# Redesigning a nanobody against L-dopachrome isomerase

The target, L-dopachrome isomerase from Gigasporaceae: MPSVEVKTNVKVPDKITFLQALTDKGAEILNKPKEYMQIILEDEVAMTFAGTSDPTFCVNIFSRNSFSNLSKNTEMSQEFSKFIEEKLCIPPNRGYFFLKDPGEHRCGWNNKTFP

The starting nanobody, numbered sequentially along its chain: QVQLQESGGGLVQAGGSLRLSCAASGGTSSIDAVGWFRQAPGKEREFVAASLWNGRFTYYADSVRGRFTISRDNAKNTVYLEMNSLKPEDTAVYYCAASDIPSDDFDDPRYYAFWGQGTQVTVSS

Co-folded model of the target and the binder:
């Protein structure tokens, strides 16, 4: 089950529109059904990056079996960067994307874990 | 318990077409996704195509992308695999499978709890 967590020090005025847009884009980038997506947004977070509090982000992307191809990982980072820059006006060099595979039986849902 | 029955297999010439059917019965409200797998003699079972039960997402193996189409008839609880431009390499027993959990990896048979008995497809050169 893919989960995308966005933390930023920027205010997001229409959070629901942001969440819906990232659901669609995240599903497209990860090639997963949007029915499986979870999106979490934390805006106006106290953050610094490279020693300043200028606009920044931290994005954690959890997805099973999505990150084994290193060149595709670079492409995914670029696509998520385009989304962040378009929606938040934060340049790609002002934050990190973490691509995380939780591994077998390390994501729980409905009283079970996924293979 | 979900029961799956394949039909529509047969013998066809290379370049021809077939449509496989998978009829689902018995507790179909629990189905999340349906997939098609195939197994040729002496080979491992391989993934062909999958769809969410609601039809909103489809996923294909690279070897069949553009030639095969998975679809569903909601009224009949039936999933179809339309196979076009068939090649001798497509010769196999084709199995329908259903999952009752969300699959993060549609080509992994461990996500599919229910399996049909299979239908033979033979493509002559």
């Amino acid at each position: 089950m893919p989960s995308v967590e966005v933390k930023t020090n920027v205010k997001v005025p229409d959070k629901i529109t942001f969440l819906q847009a990232l659901t669609d884009k995240g599903a497209e980038i990860l090639n997963k059904p949007k029915e499986y997506m979870q999106i979490i947004l934390e805006d106006e977070v106290a953050m610094t990056f490279a020693g300043t509090s200028d606009p920044t982000f931290c994005v954690n992307i959890f997805s099973r079996n999505s990150f084994s191809n290193l060149s595709k990982n670079t492409e995914m980072s670029q696509e998520f960067s385009k989304f962040i820059e378009e929606k938040l006006c934060i340049p790609p060099n002002r934050g990190y994307f973490f691509l995380k595979d939780p591994g077998e039986h390390r994501c729980g849902w409905n009283n079970k874990t996924f293979p | 318990q979900v029961q799956l029955q394949e039909s529509g297999g047969g013998l066809v010439q290379a370049g021809g077409s077939l449509r496989l059917s998978c009829a689902a019965s018995g507790g179909t409200s629990s189905i999340d996704a349906v997939g098609w797998f195939r197994q040729a003699p002496g080979k491992e079972r391989e993934f062909v195509a999958a769809s969410l039960w609601n039809g909103r997402f489809t996923y294909y193996a690279d070897s069949v992308r553009g030639r095969f189409t998975i679809s569903r008839d909601n009224a009949k609880n039936t999933v179809y695999l339309e196979m076009n431009s068939l090649k001798p390499e497509d010769t196999a027993v084709y199995y329908c499978a259903a999952s009752d959990i969300p699959s993060d990896d549609f080509d992994d048979p461990r996500y599919y709890a229910f399996w049909g008995q299979g239908t033979q497809v033979t493509v002559s050169s």

All structures and binding outcomes here were computed predictions, not laboratory measurements.

## 1. p.Phe57Leu + p.Ser103Met

The starting design served as the first reference. Its CDR2 residue Phe57 rested against target Asn31, Lys32 and Pro33, while Ser103 in CDR3 made a backbone hydrogen bond to target Tyr36.

If these changes were made, binding would probably be severely compromised. The variant could not be placed reliably on the target. Leucine may have covered that loop less well than a flat ring.

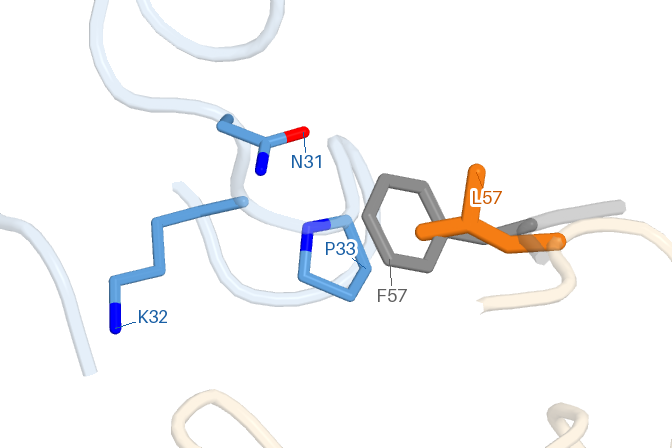
Binder p.Phe57Leu beside target Asn31, Lys32 and Pro33, with the old side chain gray, the new one orange and target residues blue. These views use one predicted model apiece and draw its polar contacts as dashes; the discussion ignores those that don't recur across predictions.

## 2. p.Leu52Trp + p.Phe106Ala

Binder Leu52 (CDR2) and Phe106 (CDR3) both touched target Pro33 and Tyr36.

For target binding, the prediction was strongly unfavorable. No dependable arrangement emerged. Tryptophan may have crowded this shared hydrophobic patch, or alanine may have left a gap.

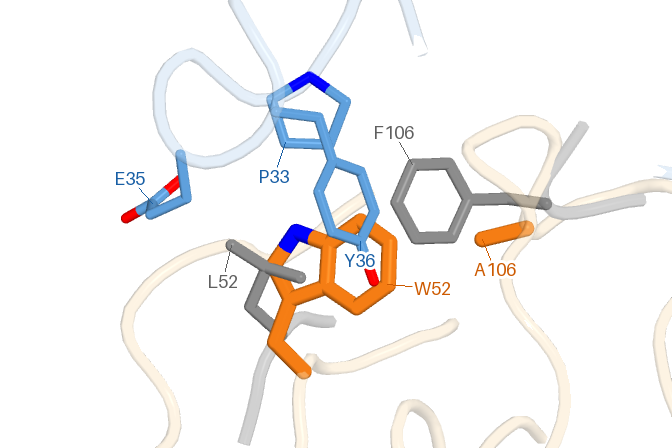
Binder p.Leu52Trp + p.Phe106Ala with target Pro33, Glu35 and Tyr36.

## 3. p.Leu52Ser + p.Asp104Ser + p.Tyr111Gln

Binder Leu52 lay against target Pro33 and Tyr36. In CDR3, Asp104 hydrogen-bonded to target Met1 and Lys32, while Tyr111 touched target Phe114 and bonded to the Pro115 backbone.

As a result of these changes, predicted affinity fell. The new contacts were uncertain, but smaller polar groups plausibly sacrificed both packing and a useful charge.

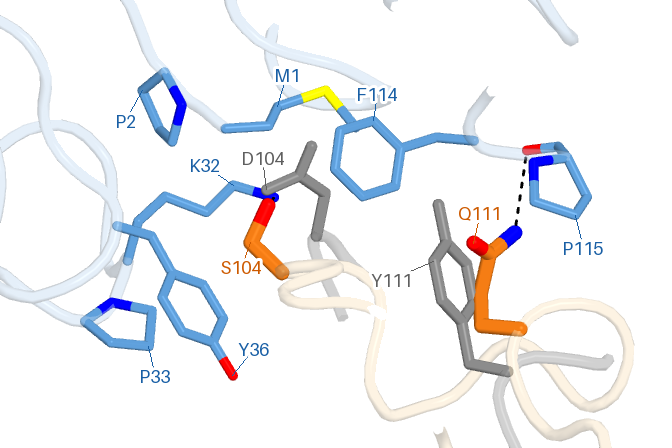
Binder p.Asp104Ser + p.Tyr111Gln near target Met1, Lys32, Tyr36, Phe114 and Pro115.

## 4. p.Phe106Leu + p.Arg110Asn

Binder Phe106 met target Pro33 and Tyr36. Arg110 in CDR3 formed a salt bridge with target Glu104 and touched Pro115, but sat near the target's similarly charged Arg64.

With these changes, binding would probably be much weaker. The modelled complex was too uncertain to show whether losing the ring or the salt bridge mattered more.

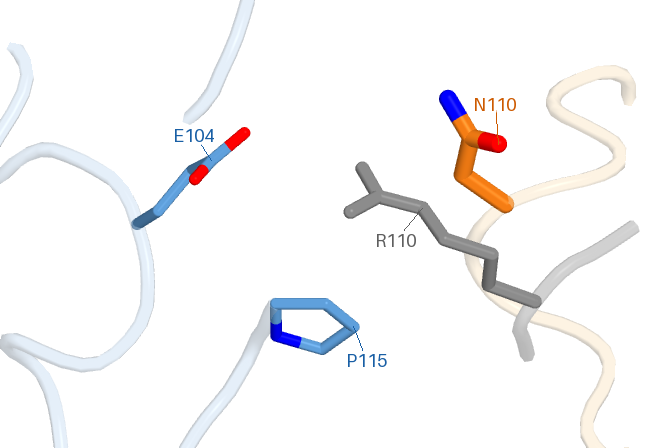
Binder p.Arg110Asn beside target Glu104 and Pro115.

## 5. p.Asn54Asp + p.Phe106Arg

In CDR2, Asn54 hydrogen-bonded to target Glu35, while binder Phe106 covered target Pro33 and Tyr36.

The computed effect on binding was highly unfavorable, with no trustworthy placement. Aspartate could have repelled target Glu35, and arginine may have suited the hydrophobic patch poorly.

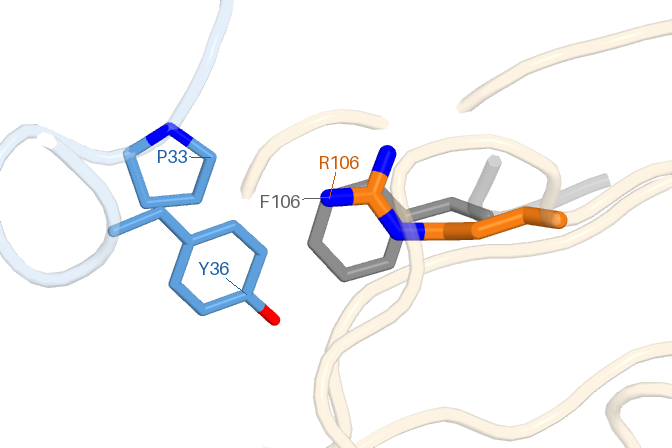
Binder p.Phe106Arg with target Pro33 and Tyr36.

## 6. p.Tyr59Phe + p.Ser103Phe

Tyr59 in CDR2 touched target Asn31, and binder Ser103 had its backbone hydrogen bond to target Tyr36.

These changes brought a gain in predicted affinity, and the variant became the reference. Binder Phe59 still met target Asn31, while Phe103 traded the hydrogen bond for contact with target Phe114. Binder Asp104 shifted its packing from target Arg64 to Lys32 and Tyr36, binder Tyr111 bonded to Arg64, and binder Phe106 lost Tyr36. The new aromatic pairing plausibly helped, although neither change was tested alone.

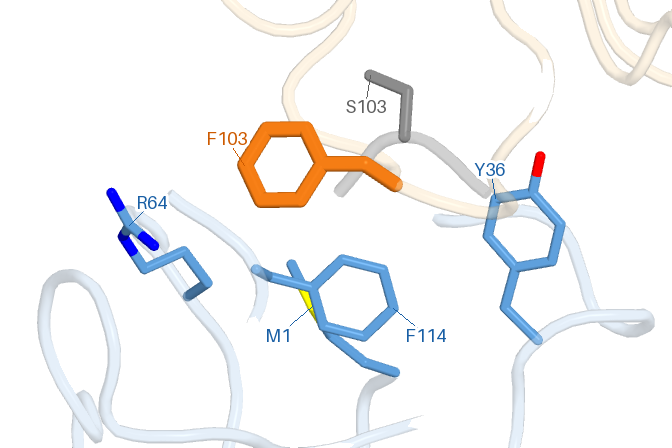
Binder p.Ser103Phe among target Met1, Tyr36, Arg64 and Phe114.

## 7. p.Phe57Ile + p.Asp105Leu

Binder Phe57 spanned target Asn31 to Pro33, and Asp105 in CDR3 hydrogen-bonded to target Asn65.

If both were replaced this way, binding would probably suffer badly. The geometry was unresolved, but as in variant 1, an aliphatic side chain may have been a poor substitute for the ring.

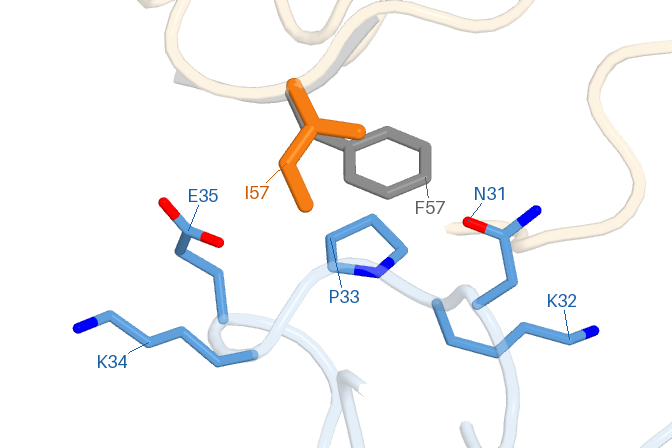
Binder p.Phe57Ile, laid onto the earlier design's pose, beside target Asn31 through Glu35.

## 8. p.Leu52Tyr + p.Phe106Tyr

Binder Leu52 contacted target Pro33 and Tyr36, while binder Phe106 now reached only Pro33.

The predicted verdict was sharply unfavorable, and no credible binding mode appeared. Extra bulk and hydroxyl groups needing partners may have been hard to accommodate around the proline.

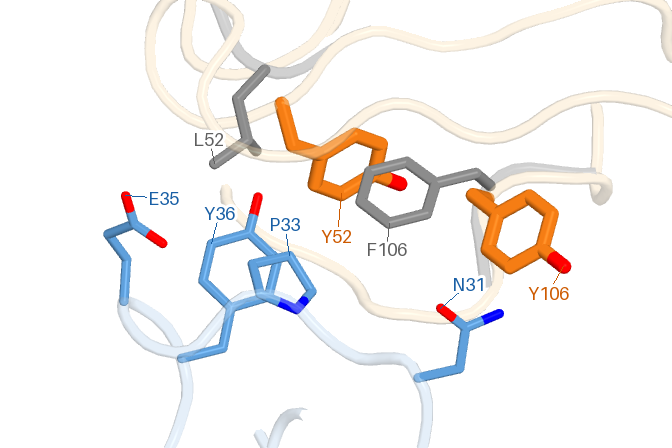
Binder p.Leu52Tyr + p.Phe106Tyr, overlaid on the earlier design's pose, with target Asn31, Pro33, Glu35 and Tyr36.

## 9. p.Phe59Tyr + p.Asp105Leu

Binder Phe59 leaned on target Asn31, and binder Asp105 bonded to target Asn65.

Predicted affinity rose as a result, making this variant the reference. The restored Tyr59 kept the same contact, while Leu105 gave up the hydrogen bond and nestled against target Arg64 and Asn65. Leucine may have suited the nonpolar stretch of the arginine side chain. Its acceptance here pointed to p.Phe57Ile as the likelier problem in variant 7.

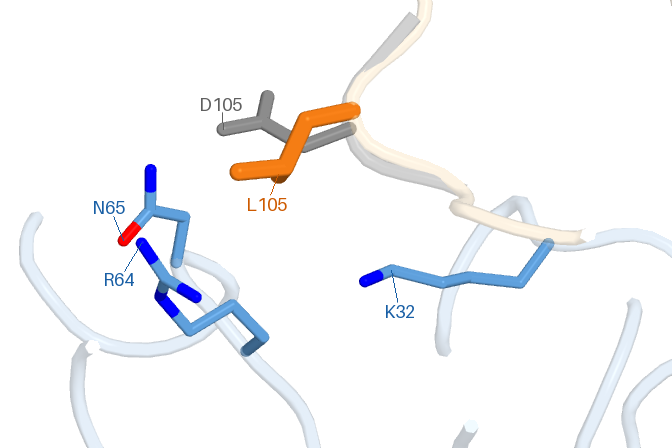
Binder p.Asp105Leu beside target Lys32, Arg64 and Asn65.

## 10. p.Thr58Arg + p.Ala113Gly

Neither Thr58 in CDR2 nor Ala113 in CDR3 consistently touched the target.

Were these changes made, binding would probably be compromised. The replacements made no steady contact either, so the contacts did not explain the decline.

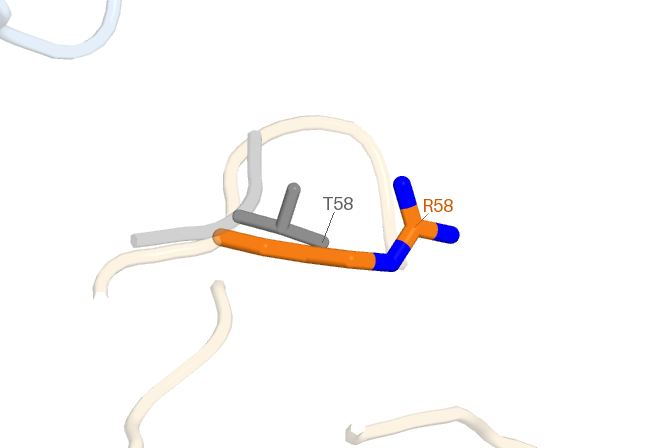
Binder p.Thr58Arg, with no target residue close enough to draw.

## 11. p.Phe57Leu + p.Tyr59Leu + p.Asp104Thr

Binder Phe57 and Tyr59 lined the target loop around Asn31. Binder Asp104 bonded to the target's Met1 backbone, touched Tyr36 and formed a salt bridge with Lys32.

This combination was predicted to be very unfavorable and gave no reliable complex. Threonine could not supply the salt bridge, and removing both rings probably cost packing.

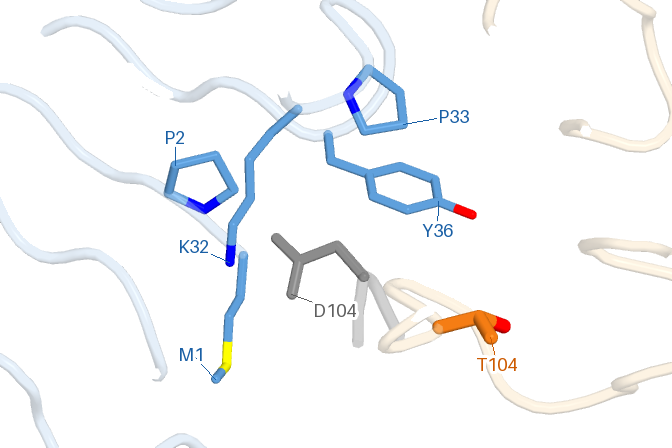
Binder p.Asp104Thr, laid onto the earlier design's pose, near target Met1, Lys32 and Tyr36.

## 12. p.Phe57Tyr + p.Leu105His + p.Tyr111Asp

Binder Phe57 covered target Asn31 to Pro33, Leu105 met target Arg64 and Asn65, and Tyr111 touched and hydrogen-bonded to target Pro115.

With these changes, much of the predicted affinity was lost. The nanobody's position was uncertain. An added hydroxyl, a more polar histidine or the loss of ring packing could each have contributed.

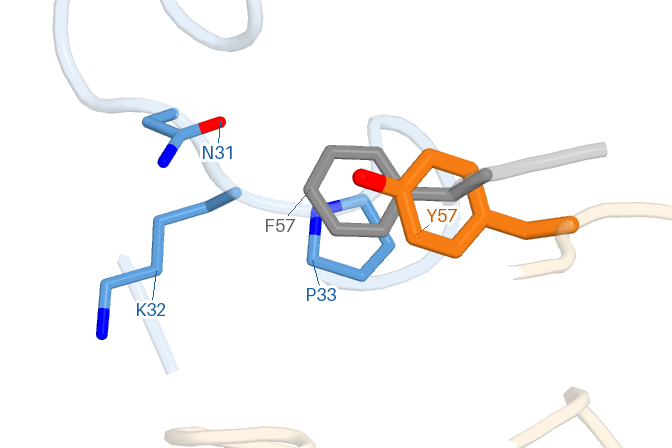
Binder p.Phe57Tyr with target Asn31, Lys32 and Pro33.

## 13. p.Pro102Tyr + p.Asp104Tyr

Pro102 in CDR3 sat among the target's aromatic Tyr36, Trp109 and Phe114. Binder Asp104 engaged target Met1, Lys32 and Tyr36.

If both became tyrosine, binding would probably be greatly impaired. No convincing fit was found. The large rings may have lacked room, and both proline's rigidity and aspartate's charge were gone.

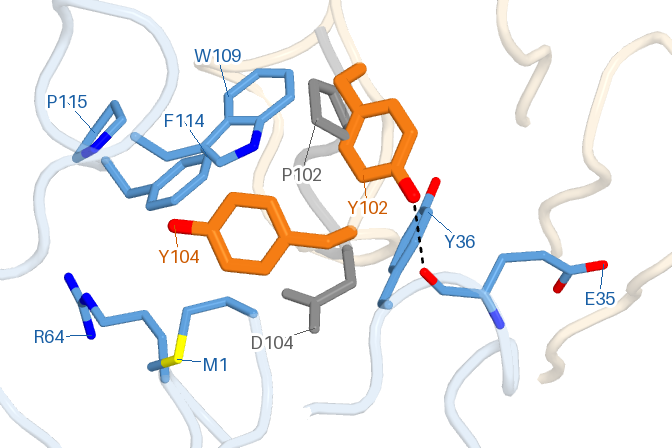
Binder p.Pro102Tyr + p.Asp104Tyr amid target Met1, Tyr36, Arg64, Trp109 and Phe114.

## 14. p.Leu52Ile + p.Ala113Gly

Binder Leu52 touched target Pro33, Glu35 and Tyr36, whereas binder Ala113 had no regular partner on the target.

The prediction was essentially no effect on binding, so the reference stayed. Ile52 kept the same neighbors, although the hydrogen bond from Asp32 in CDR1 to target Tyr36 disappeared. A similarly sized hydrophobic residue apparently fitted.

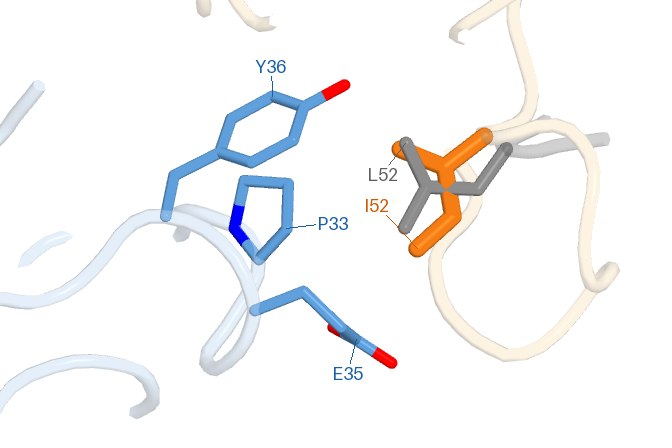
Binder p.Leu52Ile beside target Pro33, Glu35 and Tyr36.

## 15. p.Asp32Ile + p.Phe57Pro + p.Leu105Gln

Binder Asp32 bonded to target Tyr36, Phe57 lay along target Asn31 to Pro33, and Leu105 touched target Arg64 and Asn65.

Modelled affinity dropped steeply as a result. New contacts could not be assigned. Proline removed the ring and may have distorted CDR2, but the other changes could also have hurt.

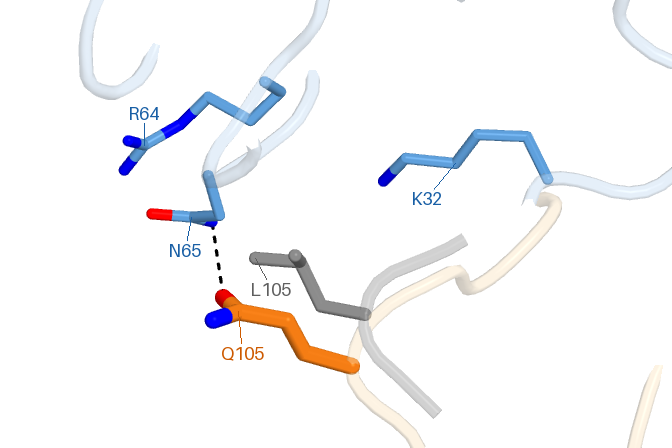
Binder p.Leu105Gln near target Lys32, Arg64 and Asn65.

## 16. p.Phe103Asn + p.Leu105Asp

Binder Phe103 rested on target Met1 and Phe114, and Leu105 on target Arg64 and Asn65.

With this pair, binding would probably be far weaker. Asn103 regained the backbone hydrogen bond to target Tyr36, and Asp105 the bond to target Asn65. These polar contacts, resembling the starting design's, seemed unable to replace hydrophobic packing.

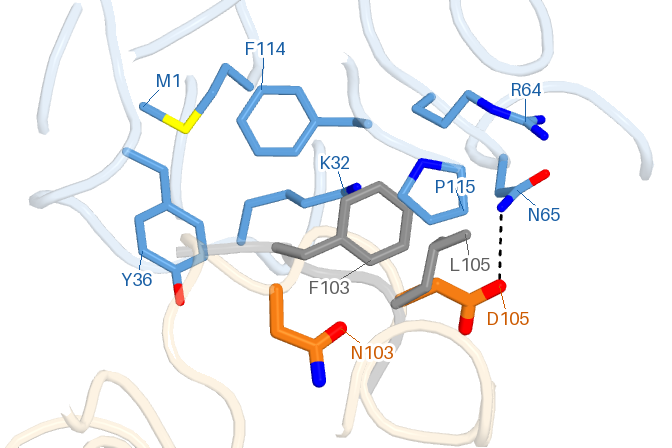
Binder p.Phe103Asn + p.Leu105Asp with target Met1, Tyr36, Arg64, Asn65 and Phe114.

## 17. p.Leu52Ile + p.Thr58Arg + p.Ser99Ile

Binder Leu52 contacted target Pro33, Glu35 and Tyr36. Thr58 in CDR2 and Ser99 in CDR3 made no lasting target contact.

The prediction was strongly favorable, and all three changes entered the reference. Ile52 kept its partners, while Arg58 and Ile99 gained none. Binder Phe103 reached target Pro115, and binder Asp32 lost its hydrogen bond. Binder Arg110 lost both its salt bridge and its closeness to target Arg64.

Only p.Ser99Ile had not appeared before, and it may have reshaped CDR3 indirectly. It was never isolated, however, and the contacts did not clearly explain so large a gain.

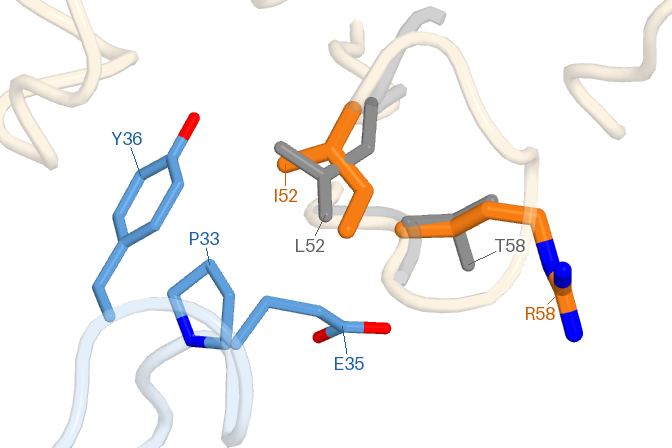
Binder p.Leu52Ile + p.Thr58Arg with target Pro33, Glu35 and Tyr36.

## 18. p.Ile52Phe + p.Leu105Ile

Binder Ile52 met target Pro33, Glu35 and Tyr36, and Leu105 met target Arg64 and Asn65.

These changes caused a large loss of predicted affinity. Ile105 kept both partners, but Phe52 no longer touched target Glu35, and binder Asn54 lost its bond to that residue. Binder Ile101 slid from target Trp109 and Phe114 to Pro115. The bulkier ring may have shifted the nanobody, with a new salt bridge from binder Asp62 to target Lys72 failing to compensate.

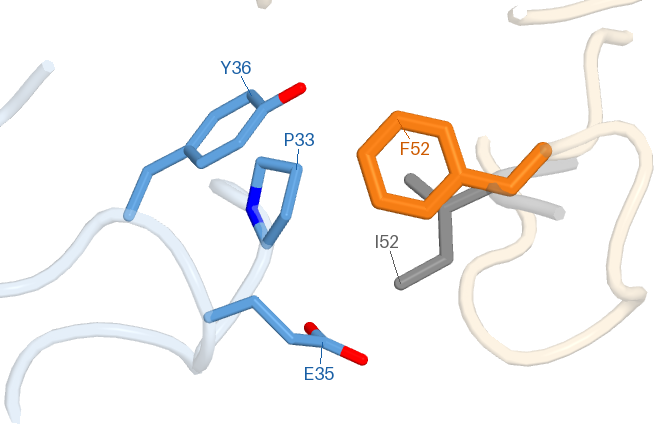
Binder p.Ile52Phe beside target Pro33, Glu35 and Tyr36.

## What this target wants from a binder

Variant 17 was the best design, predicted to bind far better than the start. It carried p.Leu52Ile + p.Thr58Arg + p.Ser99Ile + p.Ser103Phe + p.Asp105Leu.

Its sequence: QVQLQESGGGLVQAGGSLRLSCAASGGTSSIDAVGWFRQAPGKEREFVAASIWNGRFRYYADSVRGRFTISRDNAKNTVYLEMNSLKPEDTAVYYCAAIDIPFDLFDDPRYYAFWGQGTQVTVSS

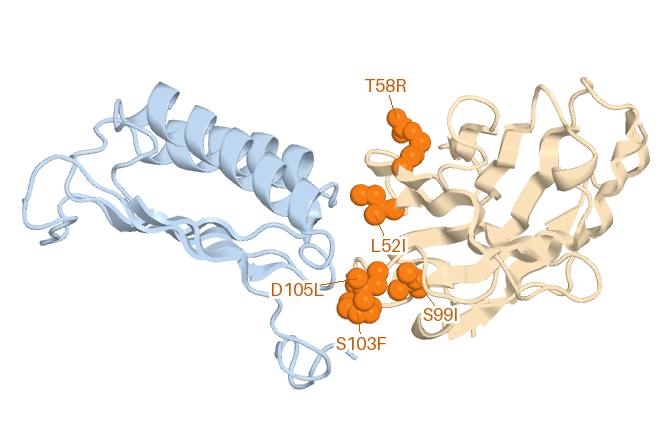
The final complex, with the target pale blue, the binder pale orange and side chains that differ from the start as orange spheres.

In CDR3, the predictions favored hydrophobic side chains around one acidic anchor. Binder Ile101 and Pro102 covered target Trp109 and Phe114, Phe103 met target Met1, Arg64, Phe114 and Pro115, and Leu105 lay against target Arg64 and Asn65. Among them, Asp104 held target Lys32 and the Met1 backbone. Farther along, binder Tyr111 rested on target Pro115.

Along target Asn31 to Tyr36, they favored a medium aliphatic residue at binder position 52, a neutral hydrogen-bonding amide at 54, phenylalanines at 57 and 106, and an aromatic ring at 59. Binder Arg58 and Ile99 accompanied the largest gain without steady target contacts, so their roles remained unclear.

The predictions argued against aromatics at binder position 52, polar residues at 103 and 105, and replacing Phe57, Asp104, Phe106 or Tyr111. Because changes always came in groups, each of these preferences remained an inference.